The site on translation initiation factor 6 posed a problem of mixed chemistry: aromatic and aliphatic side chains lay among hydroxyl, amide and basic groups, spread over helices and loops. A binder had to cover the nonpolar surface while leaving polar groups with partners or access to water. Here a 63-residue minibinder was modified stepwise, each step starting from the current lead. All structures and effects on binding were predicted by computation, not measured.

Target sequence: MFDITPIRVFGTSSIGVFIATNNTVTFIPPDVPEKIDDAVRNTLRTSVARFTVARSPLLGIFTVVNDNGVLLPPLVLEEEVRLFKALGLNVDIINTKYTAISNLILAGNKVALVSPLLEPSARKVVADVLGVEVIVDTIAGNPLVGALAVLNSRGLLVAPEATDDDLKKLSEYFKVRVDVGTVNRGKSFLRGGIVVNDNGALVGDETAGPELMRMQQVLG

Starting binder: MFEVEKILDIVQFPDIAAVYVRFKDGREKWIAVELEPNTSYEDYTDEELKEKAEEMAEHMLGR

## Step 1: Met60

Changing methionine 60 to valine, in the binder's helix, left predicted binding about the same. Methionine had rested against target Phe10, Phe18 and Pro57, whereas the shorter valine reached only Phe10. New contacts elsewhere, including binder Phe13 with target Val17 and Arg191, may have compensated. The starting design stayed.

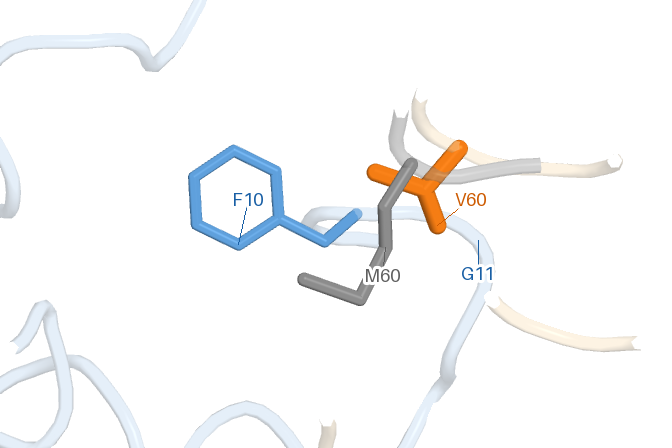
Methionine 60 (gray) to valine (orange) near target Phe10 and Gly11 (blue), with the old binder laid onto the new pose. These views use one predicted model apiece and draw its polar contacts as dashes; the discussion ignores those that don't recur across predictions.

## Step 2: Ala18

Alanine 18 to leucine, in the second strand, made no appreciable difference to the score. Alanine had only grazed target Leu58, while leucine met Val17, Phe18, Leu58 and Ile61. However, the pose shifted and binder Phe13 lost target Ala100 and Asn103, possibly offsetting the added packing. Alanine was retained.

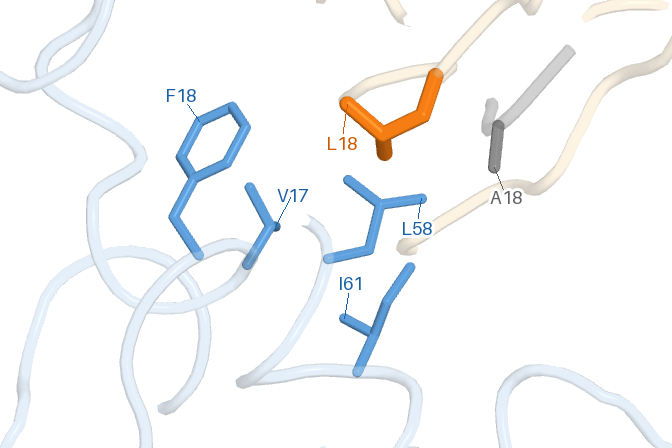
Alanine 18 to leucine, with target Val17, Phe18, Leu58 and Ile61.

## Step 3: Asp15 and Met60

Aspartate 15 to histidine, in a loop, together with methionine 60 to phenylalanine was predicted to weaken binding. Aspartate had lain at the edge of target Phe189, and methionine on the target's Phe10 patch. The variant could not be placed reliably, so neither ring could be blamed individually, and both were dropped.

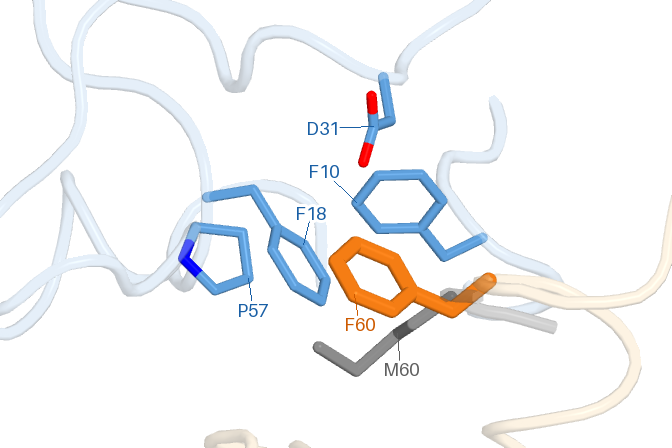
Methionine 60 to phenylalanine, with target Phe10, Phe18, Asp31 and Pro57.

## Step 4: Ile16

With isoleucine 16 to valine, in the second strand, the modelled interaction became slightly stronger. Isoleucine had brushed target Ser14 and Val17; valine settled against Val17, although binder Phe13 lost target Ala100. The smaller branched side chain perhaps fitted more closely, and it was carried forward.

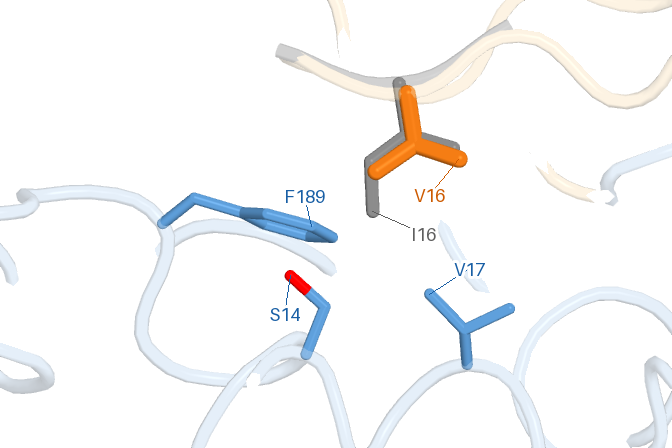
Isoleucine 16 to valine, with target Ser14, Val17 and Phe189.

## Step 5: Asp15

Aspartate 15 to leucine was far inferior by the score and was discarded. Aspartate's marginal contact with target Phe189 did not explain so large an effect, and the variant had no dependable pose. The carboxylate may have suited nearby target Lys187 or supported the binder's loop.

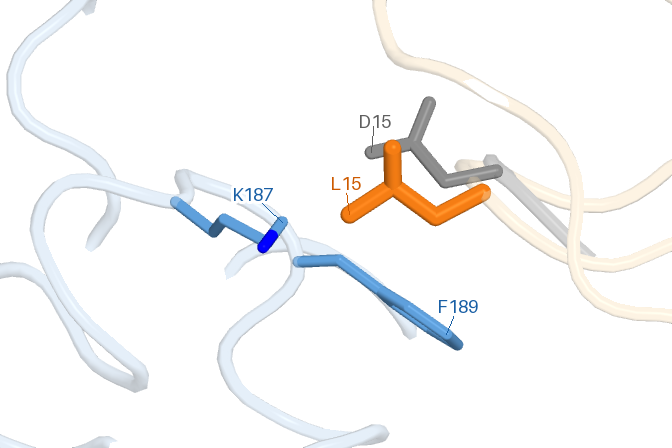
Aspartate 15 to leucine, with target Lys187 and Phe189.

## Step 6: Pro14

The design carrying proline 14 to glycine, in the same loop, was predicted to bind far better and became the current lead. Proline had contacted target Leu144, Ala147 and Phe189, whereas glycine only skimmed Asn103 and Phe189. Elsewhere, binder Met56 gained target Phe10. Since local packing decreased, the benefit may have come from backbone conformations that proline's ring forbids.

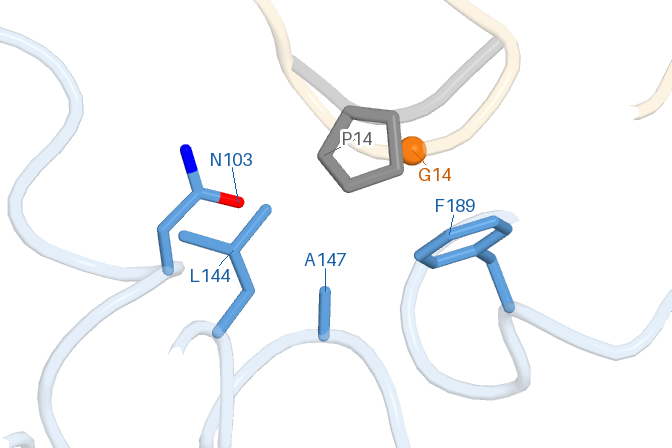
Proline 14 to glycine, with target Asn103, Leu144, Ala147 and Phe189.

## Step 7: Glu3 and Lys6

Glutamate 3 to lysine, in a loop, and lysine 6 to glutamate, in the first strand, left the modelled interaction essentially unchanged. Neither position held a steady target contact before or after. Binder Asp15 gained a salt bridge to target Lys187, and binder Met56 reached target Phe18, without evident benefit. The pair was not kept.

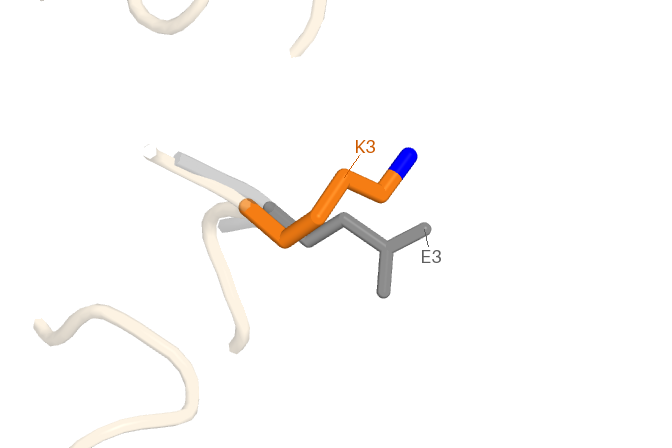
Glutamate 3 to lysine, with no target residue close enough to be drawn.

## Step 8: Gly14 and Glu34

Combining glycine 14 to serine with glutamate 34 to tryptophan, in the third strand, was predicted to weaken binding greatly. Glutamate had hydrogen-bonded to target Thr12 and Ser14, an arrangement a bulky indole was unlikely to reproduce, while serine may have restricted the loop. No reliable pose emerged, the effects could not be separated, and both substitutions were rejected.

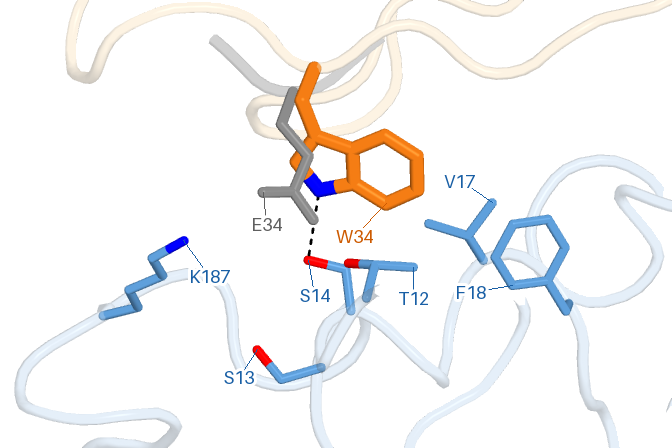
Glutamate 34 to tryptophan, with target residues including Thr12, Ser13 and Ser14.

## Step 9: Glu3 and Val19

Glutamate 3 to lysine with valine 19 to leucine, in the second strand, was superior by the score, and both entered the current lead. Neither position engaged the target steadily in either design. The salt bridge from binder Asp15 to target Lys187 appeared again, but it had brought no gain in step 7, so the contacts left this result unexplained.

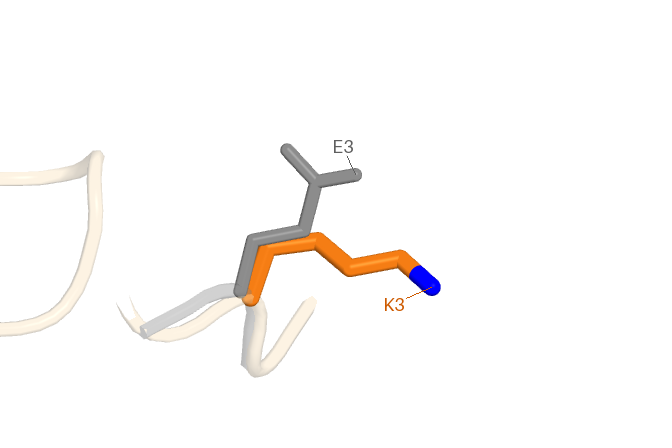
Glutamate 3 to lysine, too far from the target for any of its residues to appear.

## Step 10: Ala32 and Glu51

The modelled interaction grew stronger with alanine 32 to proline, in the third strand, and glutamate 51 to alanine, in the helix. Ala32 had scarcely reached target Val17, Phe18 and Leu58; proline packed against Phe18 and Leu58, while binder Met60 lost that phenylalanine. Position 51 made no steady target contact either way. The nonpolar proline ring was a plausible, though unisolated, contributor. Both were carried forward.

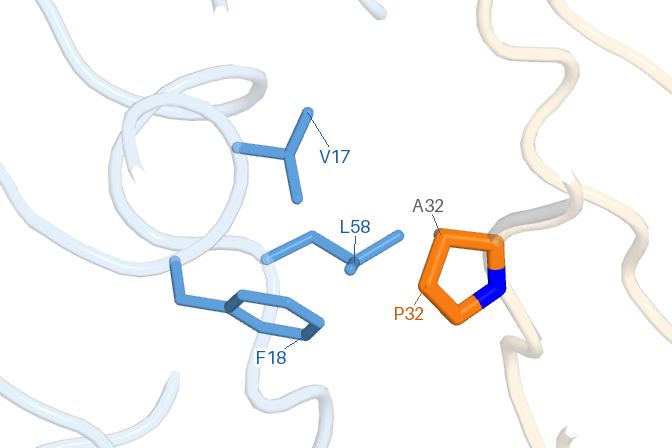
Alanine 32 to proline, with target Val17, Phe18 and Leu58.

## Step 11: Val16 and Phe23

Valine 16 to isoleucine and phenylalanine 23 to leucine, both in the second strand, scored about level with the current lead and were not adopted. Either side chain at position 16 met target Val17, and position 23 stayed out of steady contact. Binder Glu34 gained a salt bridge to target Lys187, while binder Val11 lost target Ala100.

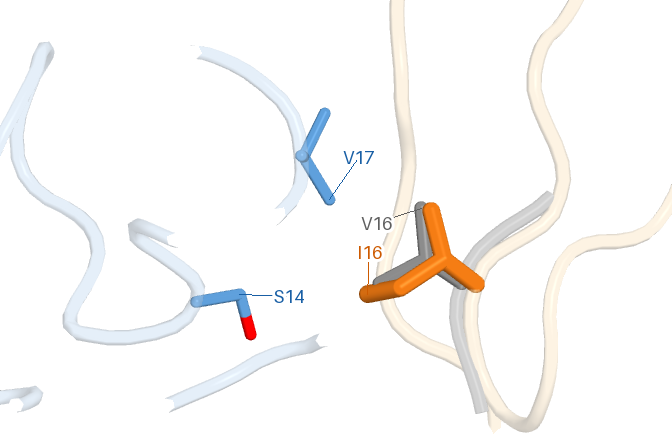
Valine 16 to isoleucine, with target Ser14 and Val17.

## Step 12: Asp15 and Met60

A variant with aspartate 15 to lysine and methionine 60 to valine was predicted to bind far worse and was set aside. The new lysine lay against target Lys187, bringing positive charges together, and valine kept target Phe10 but lost Pro57. Because Val60 had been tolerated in the starting design, charge repulsion was the likelier cause.

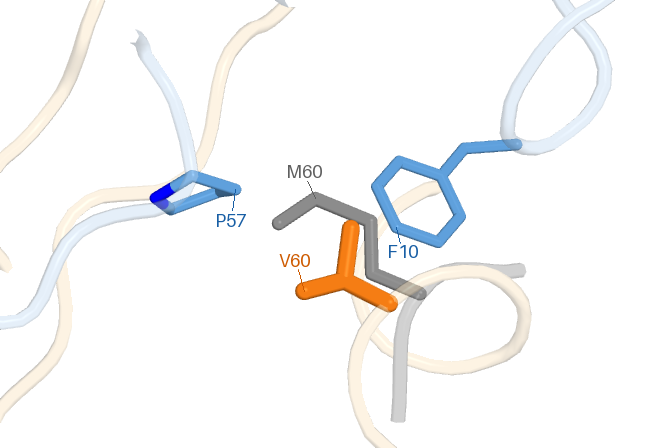
Methionine 60 to valine, with target Phe10 and Pro57.

## Step 13: Val11

Valine 11 to glutamine, in the first strand, proved inferior by the score. Contact moved from target Ala100 to Thr99, and a new hydrogen bond from binder Arg63 to the backbone of target Asp31 did not make up the difference. A compact, nonpolar residue with a preference for strands probably suited this position better. Valine stayed.

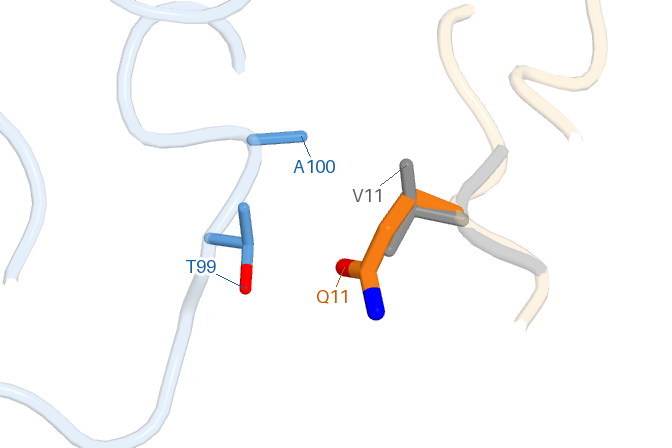
Valine 11 to glutamine, with target Thr99 and Ala100.

## Step 14: Met60

Predicted binding held steady with methionine 60 to isoleucine. Both side chains covered target Phe10 and Pro57, consistent with a patch that accepted more than one nonpolar shape. Binder Met56 exchanged target Phe10 for Thr12. The current lead kept methionine.

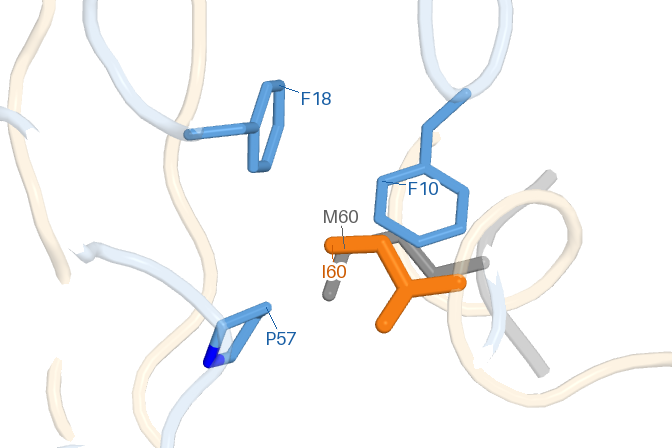
Methionine 60 to isoleucine, with target Phe10, Phe18 and Pro57.

## Step 15: Val16 and His59

Valine 16 to isoleucine with histidine 59 to alanine, in the helix, made the modelled interaction weaker. Position 16 still met target Val17, but alanine hardly reached target Phe10, where the histidine ring had rested. Losing that ring probably mattered, although isoleucine had been slightly inferior to valine in step 4 and may have contributed. Neither was kept.

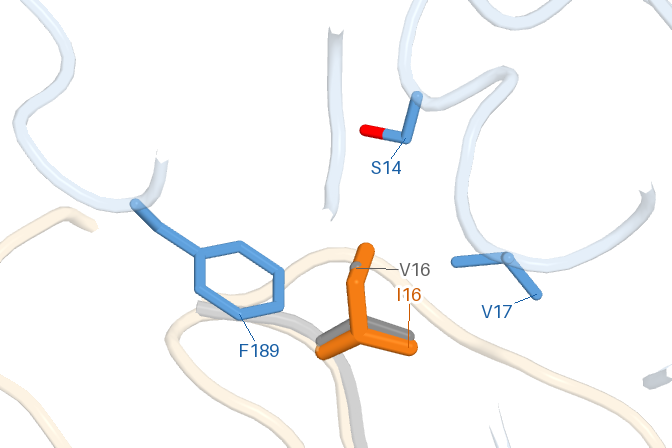
Valine 16 to isoleucine, with target Ser14, Val17 and Phe189.

## Step 16: Phe13 and Met60

Phenylalanine 13 to asparagine, in the first strand, plus methionine 60 to leucine was predicted to weaken binding sharply and was rejected. The phenyl ring had nestled among target Val17, Ile61, Ser102, Asn103, Phe189 and Arg191; the variant's placement was uncertain. Since position 60 had tolerated valine and isoleucine, trading this ring for a small amide was the more probable cause, though it was not tested alone.

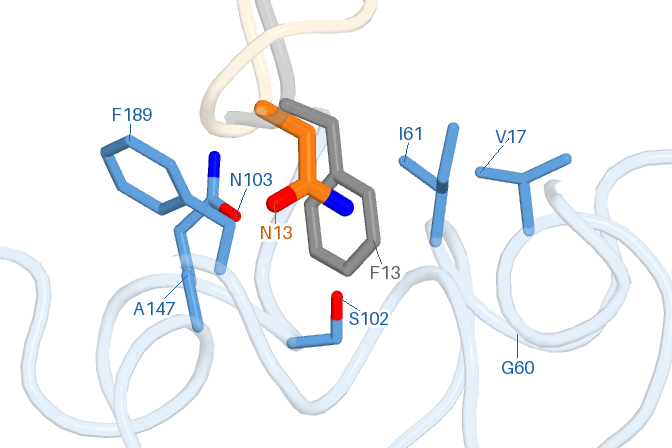
Phenylalanine 13 to asparagine, with target residues including Val17, Ile61, Asn103 and Phe189.

## The final design and the target's preferences

The best design came from step 10. It was far superior to the start by the score, with a confidently predicted interface, and carried the new residues Lys3, Gly14, Val16, Leu19, Pro32 and Ala51.

Final binder: MFKVEKILDIVQFGDVAALYVRFKDGREKWIPVELEPNTSYEDYTDEELKAKAEEMAEHMLGR

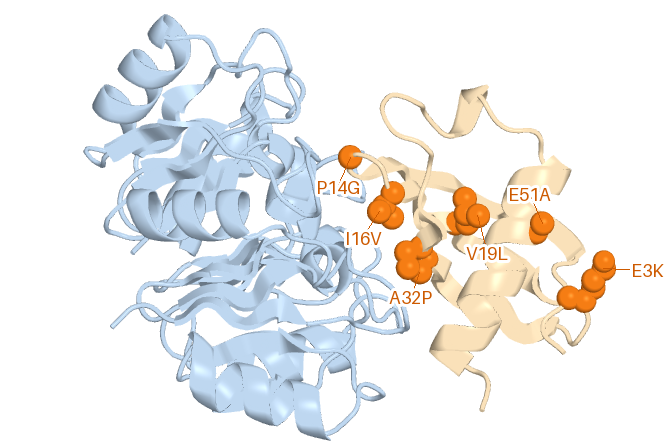
The final complex, with the target pale blue, the binder pale orange and side chains that differ from the start as orange spheres.

The predictions favored an aromatic anchor at binder position 13, between target Val17, Ile61 and Phe189, with compact nonpolar residues at 11 and 16 facing target Ala100 and Val17. Binder Trp30, never varied, covered target Ser56, Leu58 and Phe62, and binder Pro32 met target Phe18 and Leu58. The binder's Met56, His59 and Met60 surrounded target Phe10, with valine or isoleucine also acceptable at 60. Hydrogen bonds ran from binder Glu34 to target Thr12 and Ser14, and a backbone hydrogen bond joined binder Gln12 to target Asn103. In the binder's loop, the predictions preferred glycine at 14 and aspartate at 15, near target Lys187.

They disfavored proline at 14, leucine at 15 and glutamine at 11. Paired substitutions argued, less directly, against a positive charge at 15, removing the rings at 13 or 59, and replacing the carboxylate at 34 with a bulky aromatic group.